A binder for this site on the circadian input-output histidine kinase CikA has to cover helices that mix hydrophobic, polar and charged side chains, along with an extended N-terminal segment. The structures and outcomes described here are computed predictions, plausible but untested by experiment.

The target sequence is: MESRQMRWYWEELVLADIVQFAVDGTQALAIQKGLEISVDLGDDLPNLWNDRDRLVQVVTNLLSNSIKFTPDNGQVKIKAKAVATDGQPPNLEVCVSDTGIGIQPSDYEEIFKKFKQGGDTLADKPRGTGLGLPICREIVDHFGGKIWVESTPGKGSSFYFTVPVTDGPSVQAEGEEISIGPG

The starting minibinder, our first template, is: MIYEIGASLSDIKAEKVENVRSFMREVDDVYVTGPFLIEKDEESSSVRISGITIFLDVESEEEAEEEARKVLAELLDLDEDEFDMEVEIEEL

Backbone model:
């Protein structure tokens, strides 16, 4: 046990607060390109039990990618909904979509891959994309969600991730120090 | 020009960063997210912090790297010579 992989500070969260913080942090980028960012979250979304800063990191990375690859005067939208599946805990599904150049299907796995040549798995190398998609996958996988992309070249992209809506059973998966706040 | 900077810090003495948490904040119009990972080497008592993203509005990549070092030193309460930094920089 020579090192720690990730530190997690679990608490009860409102998704809207996470999204607003990430939008505020990326607004200068959007303004530079004349892009419109819109937020359309569903009503009555359940609260989440997760790490605020990790979720902000995911949403920020998806937003910056969408802004980067959307031409001037395009649009970026964030949507969310609760998804219930029989026999499984409910999830929140979050979608960050853009009207950008889109992603070739042959690149879907590459945009999420870590670069391991040279031994630095955390230094993402951009290939004309954002710097944080592999980090997003690691974060989402850690809390038991899924992340994926749906795109049509020339028509834009939609990045999706899910967040389990639970009392935090996935919190213990990595044996990390857990900051659990009352309430 | 707005730059996106992915940063990793290393060779930090563990006693200087005992309470590091994520940097989710906007400091003086600088937006920082992360870190993704904090690793401690128990034998050397050194720390590596990685998966940090910074957005900066400066005039060049050289200035982006210089400003990133200052911002991260302030956030960690370190001197700029108390850590090594590797960056990947992209102009947005």

The first variant combines M24V and F36L, and its predicted engagement of the target intensifies. In a binder loop, valine keeps methionine's contacts with target F21, D53 and V56 but no longer reaches Q57. On strand 4, leucine sits against target M6, I135, E138 and I139 as phenylalanine did, preserving the backbone hydrogen bond to R54. Smaller hydrophobic side chains seem sufficient, though neither replacement can be credited alone. Both enter the template.

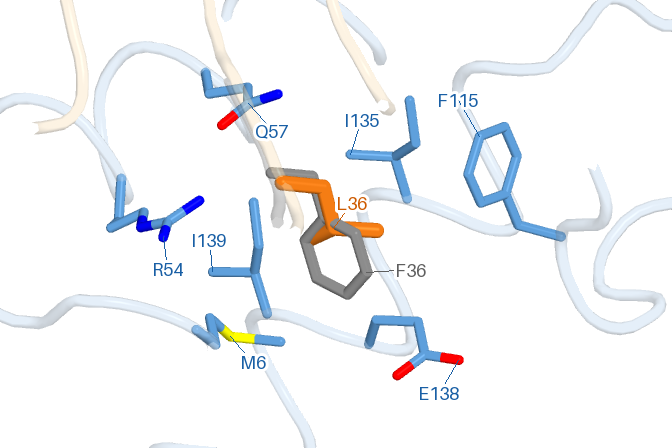
F36L is shown near target M6, R54, I135, E138 and I139, with the old side chain gray, the new one orange and target residues blue. Only one of the repeated predictions is pictured each time, with dashes for its possible hydrogen bonds; a bond that most other predictions lack is treated as absent in the text.

Carrying P35G and L36F, the design is predicted to be a weaker binder than the template. The binder shifts, and loop position 35 loses its backbone hydrogen bond to target R54. Position 36 keeps its own bond to R54 but leaves the patch around target I135. Phenylalanine occupied that patch in the starting design, so I suspect that trading rigid proline for flexible glycine loosens the loop.

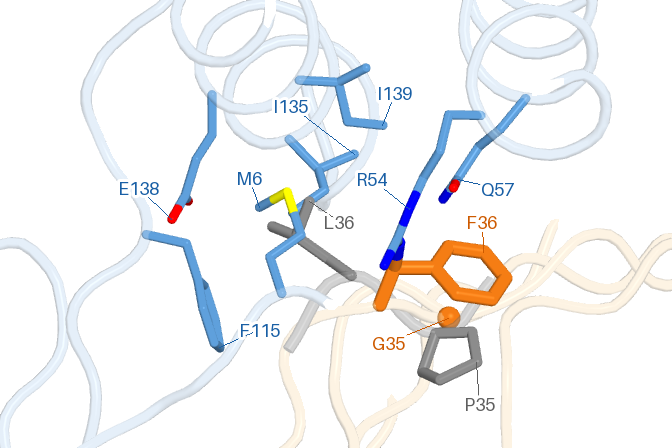
P35G and L36F are shown with target M6, R54, Q57 and I135.

Next is I38E, which is predicted to enhance binding. This strand 4 position keeps its backbone pairing with target Q5, while simple packing against target R7 becomes a salt bridge. Binder E39 also gains a salt bridge, to target R4, so the benefit may arise from the neighborhood as a whole. The template takes E38.

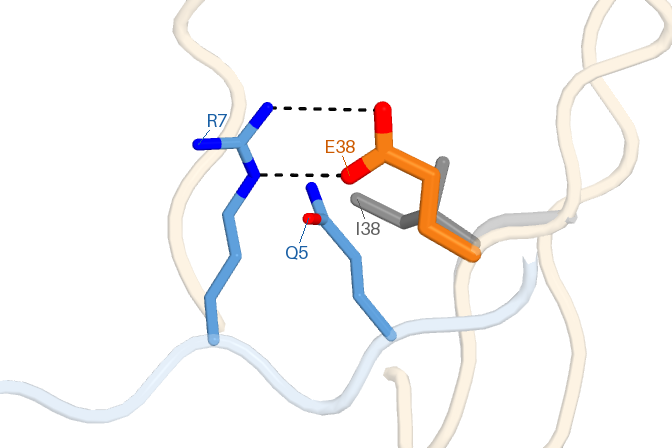
I38E is shown beside target Q5 and R7.

With S8I, predicted engagement wanes. The strand 1 serine has no lasting partner, whereas isoleucine reaches target L122. An added hydrophobic contact does not explain a loss, and the template keeps serine.

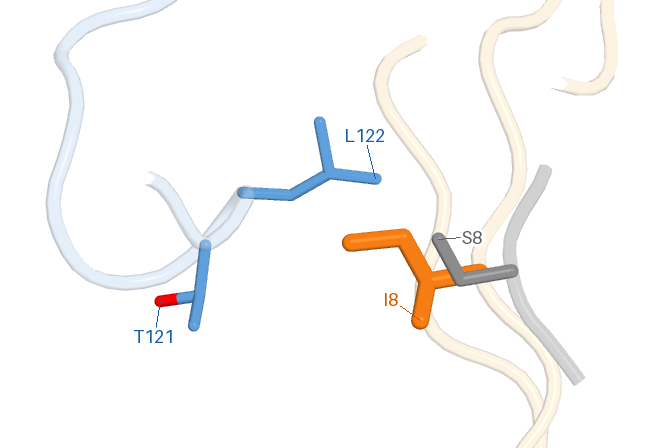
S8I is shown near target T121 and L122.

The variant carrying E26N is expected to be a far stronger binder than the template. On strand 2, glutamate only grazes target D24 and G25, and asparagine is similarly peripheral, also brushing F21. My inference is that removing a negative charge near target D24 relieves repulsion, although such light contacts hardly account for the size of the gain. N26 is carried forward.

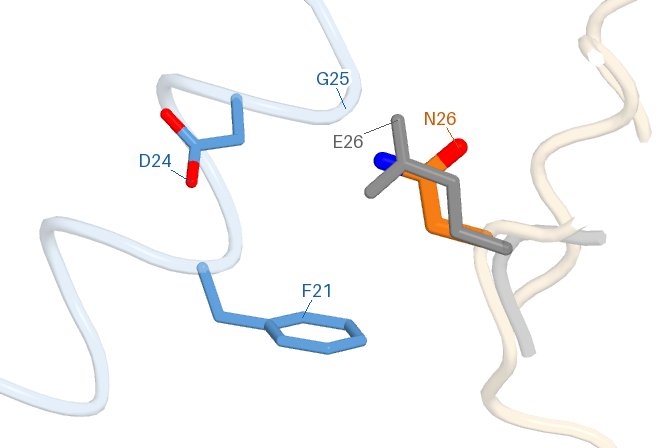
E26N is shown with target F21, D24 and G25.

When F55D is modeled, it appears to impair binding severely. The strand 5 phenylalanine lies against target L29, T60 and S64, while aspartate merely skims S64. A short, charged group is presumably a poor cover for that helical surface, and costly to strip of water. F55 stays.

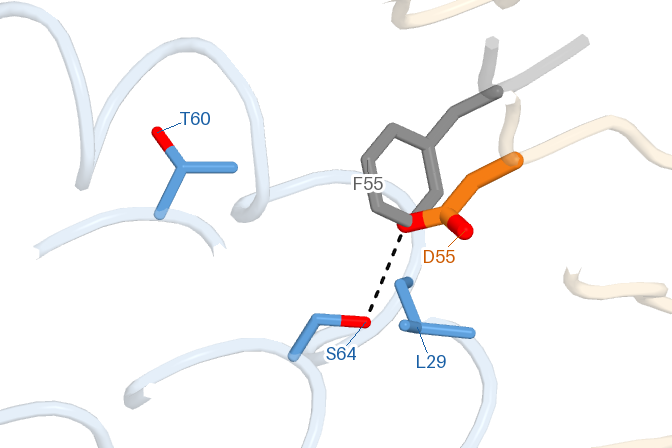
F55D is shown facing target L29, T60 and S64.

Engagement by the E18Q variant is predicted to persist essentially unchanged. The loop glutamate makes only glancing contact with target R7, and glutamine has no steady partner, so this charge seems to contribute little. The template retains E18.

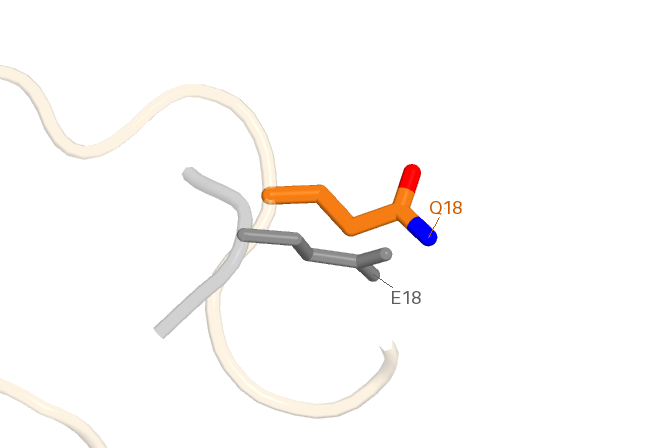
E18Q is shown with no target residue close enough to draw.

Carrying E39D and E42N, the binder is predicted to be far weaker than the template. On strand 4, aspartate still rests against target R4, now with a salt bridge, and no longer lies close to the like charge of target E2. In the following loop, asparagine loses the backbone pairing that glutamate made with target M1. Farther away, binder I2 lets go of target A28, and binder L92 loses its hydrogen bond to target Q32. These mixed changes do not readily explain so large a drop, and neither replacement is kept.

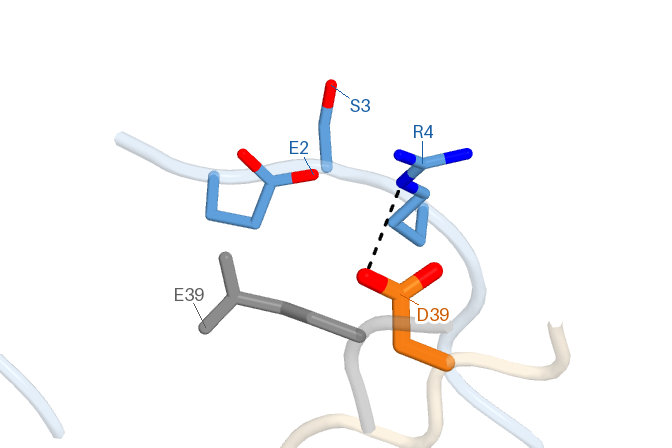
E39D is shown alongside target E2, S3 and R4.

Here the replacement is E38L, and it appears to leave modeled binding unaffected. Backbone pairing with target Q5 survives, and the salt bridge to target R7 gives way to packing. Since leucine does about as well as glutamate, charge alone cannot explain the earlier gain over isoleucine, whose branching close to the backbone may fit less well. E38 remains.

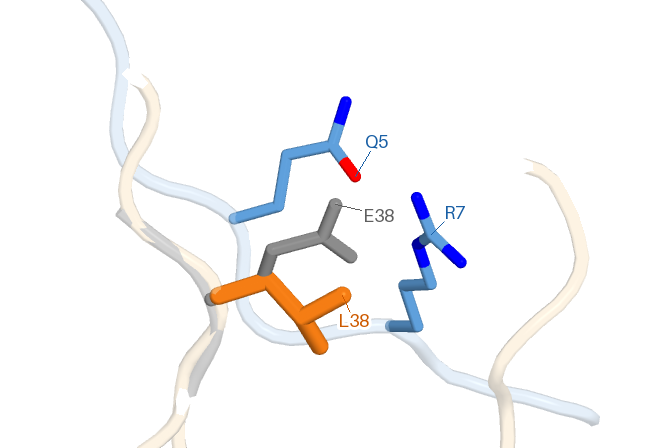
E38L is shown beside target Q5 and R7.

With E4R and V20E together, computed engagement wanes. On strand 1, glutamate's salt bridge to target K68 becomes a close approach of positive charges, although arginine hydrogen-bonds to target S64 and N65 and leans on L131. Loop position 20 loses its faint contact with target R7 and Y9. The charge reversal is a plausible cause, but it is not tested alone. The template stands.

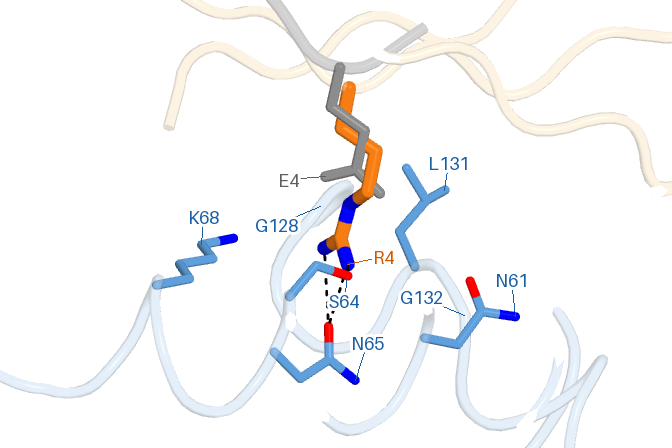
E4R is shown among target S64, N65, K68 and L131.

Bearing V24T and E42S, the design is expected to bind no differently from the template. Threonine, shaped much like valine, keeps the contacts with target F21 and D53. Serine gives up the backbone pairing with target M1 and only brushes E2. That pairing therefore looks dispensable, making its loss an unlikely explanation for the E39D and E42N result. Neither replacement is adopted.

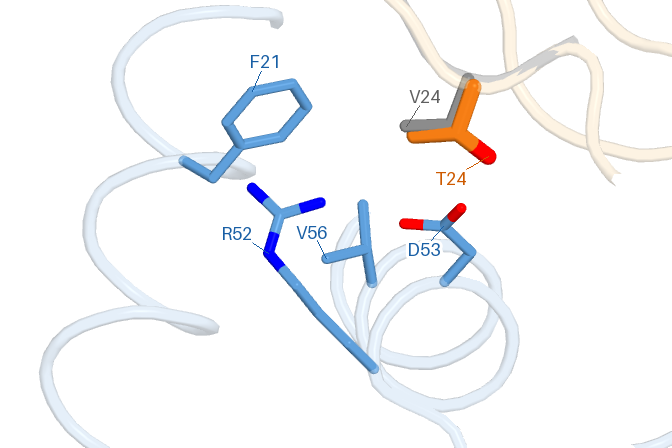
V24T is shown with target F21, R52, D53 and V56.

Modeled as a pair, E4D and N26D appear to impair binding. The shorter acid at binder position 4 loses the salt bridge to target K68. Position 26 keeps the same light contacts but again places a negative charge near target D24. Either change could be responsible, and both are left out.

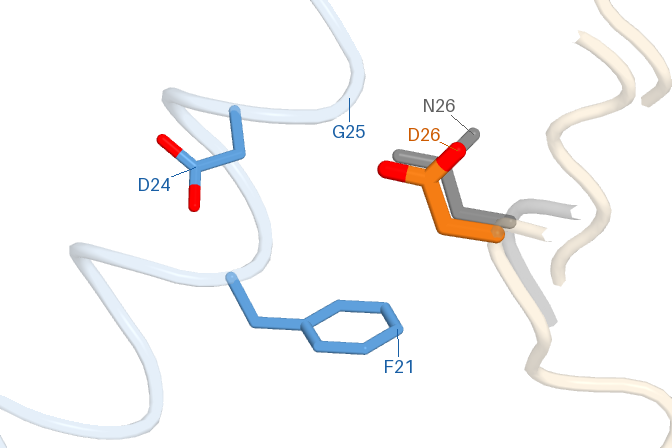
N26D is shown near target F21, D24 and G25.

For the variant with T33N and R48I, predicted engagement falls sharply. On strand 3, threonine nestles against target Q57 and T60, whereas asparagine adds a hydrogen bond to Q57 but abandons T60. Position 48, on strand 5, has no lasting target contact in either form. Lost packing is the visible suspect, though an effect of R48I on the binder's own fold cannot be excluded. The template is unchanged.

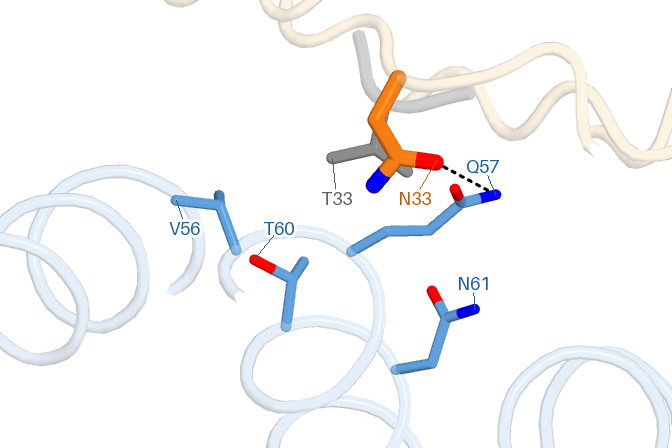
T33N is shown with target V56, Q57, T60 and N61.

Carrying V20E and F55T, the binder is computed to be much weaker than the template. Position 20 remains at the fringe of target R7 and Y9, while threonine at 55 loses the ring's hold on target L29, T60 and S64. Alongside F55D, this suggests that losing the large side chain is costly even when its substitute is neutral, though V20E may contribute. Neither is retained.

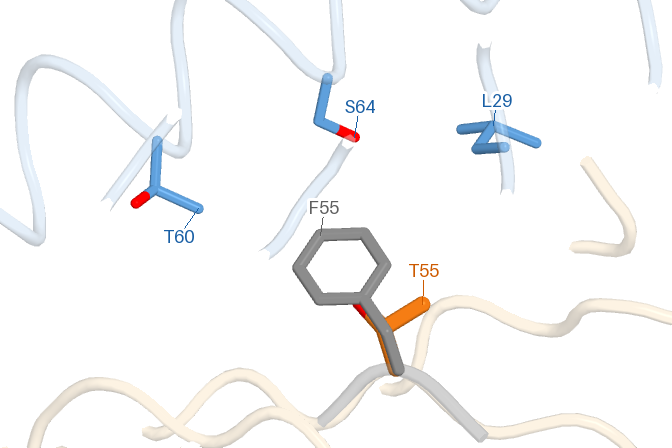
F55T is shown facing target L29, T60 and S64.

The replacement in this case is E90N, and modeled binding appears unaffected. On strand 6, the salt bridge to target K68 becomes simple packing, perhaps tolerated because binder E4 still pairs with that lysine. The template keeps E90.

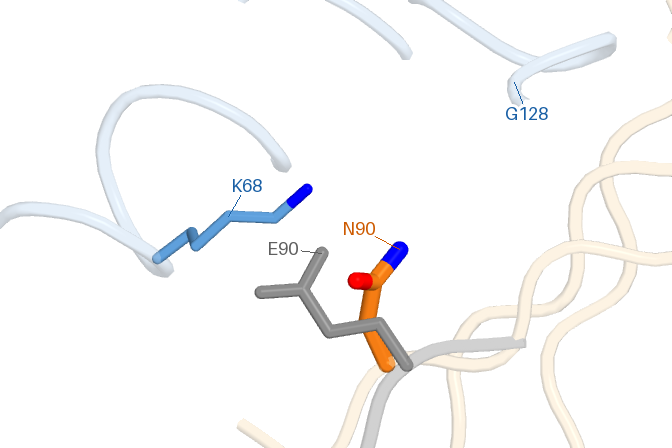
E90N is shown near target K68 and G128.

The best design carries M24V, E26N, F36L and I38E. It is predicted to bind far better than the starting design, with a confidently modeled interface.

Its sequence is: MIYEIGASLSDIKAEKVENVRSFVRNVDDVYVTGPLLEEKDEESSSVRISGITIFLDVESEEEAEEEARKVLAELLDLDEDEFDMEVEIEEL

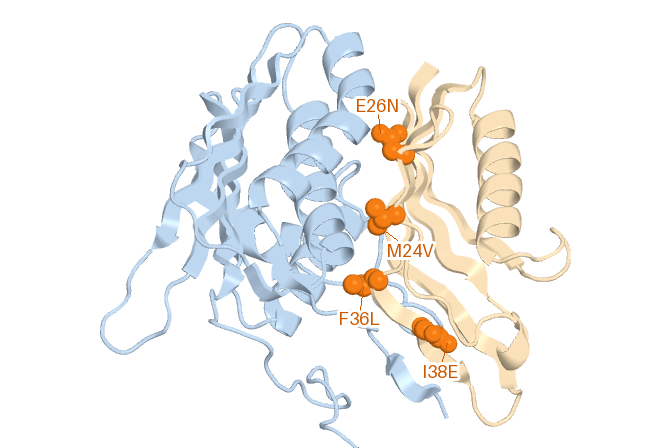
The whole final complex is shown with the target pale blue, the binder pale orange and the side chains that differ from the start as orange spheres.

The predictions favor a binder that covers the target helices with close packing: a large hydrophobic ring at position 55 over target L29, T60 and S64, probably threonine at 33, and compact side chains such as valine or threonine at 24 and leucine at 36. Binder Y31 and I2 also lie on these helices, though neither is varied. Proline at 35 seems to hold the backbone against target R54, and strand 4 pairs with target S3 and Q5, accepting glutamate or leucine at binder position 38.

Among the polar positions, the predictions favor glutamate at 4, long enough to reach target K68, and neutral asparagine at 26 beside target D24, while the charges at binder 18 and 90 each look optional. They argue against small polar residues at 55, an acid at 26 and isoleucine at 8 or 38, and, from paired replacements only, against glycine at 35, arginine or aspartate at 4, and E39D combined with E42N.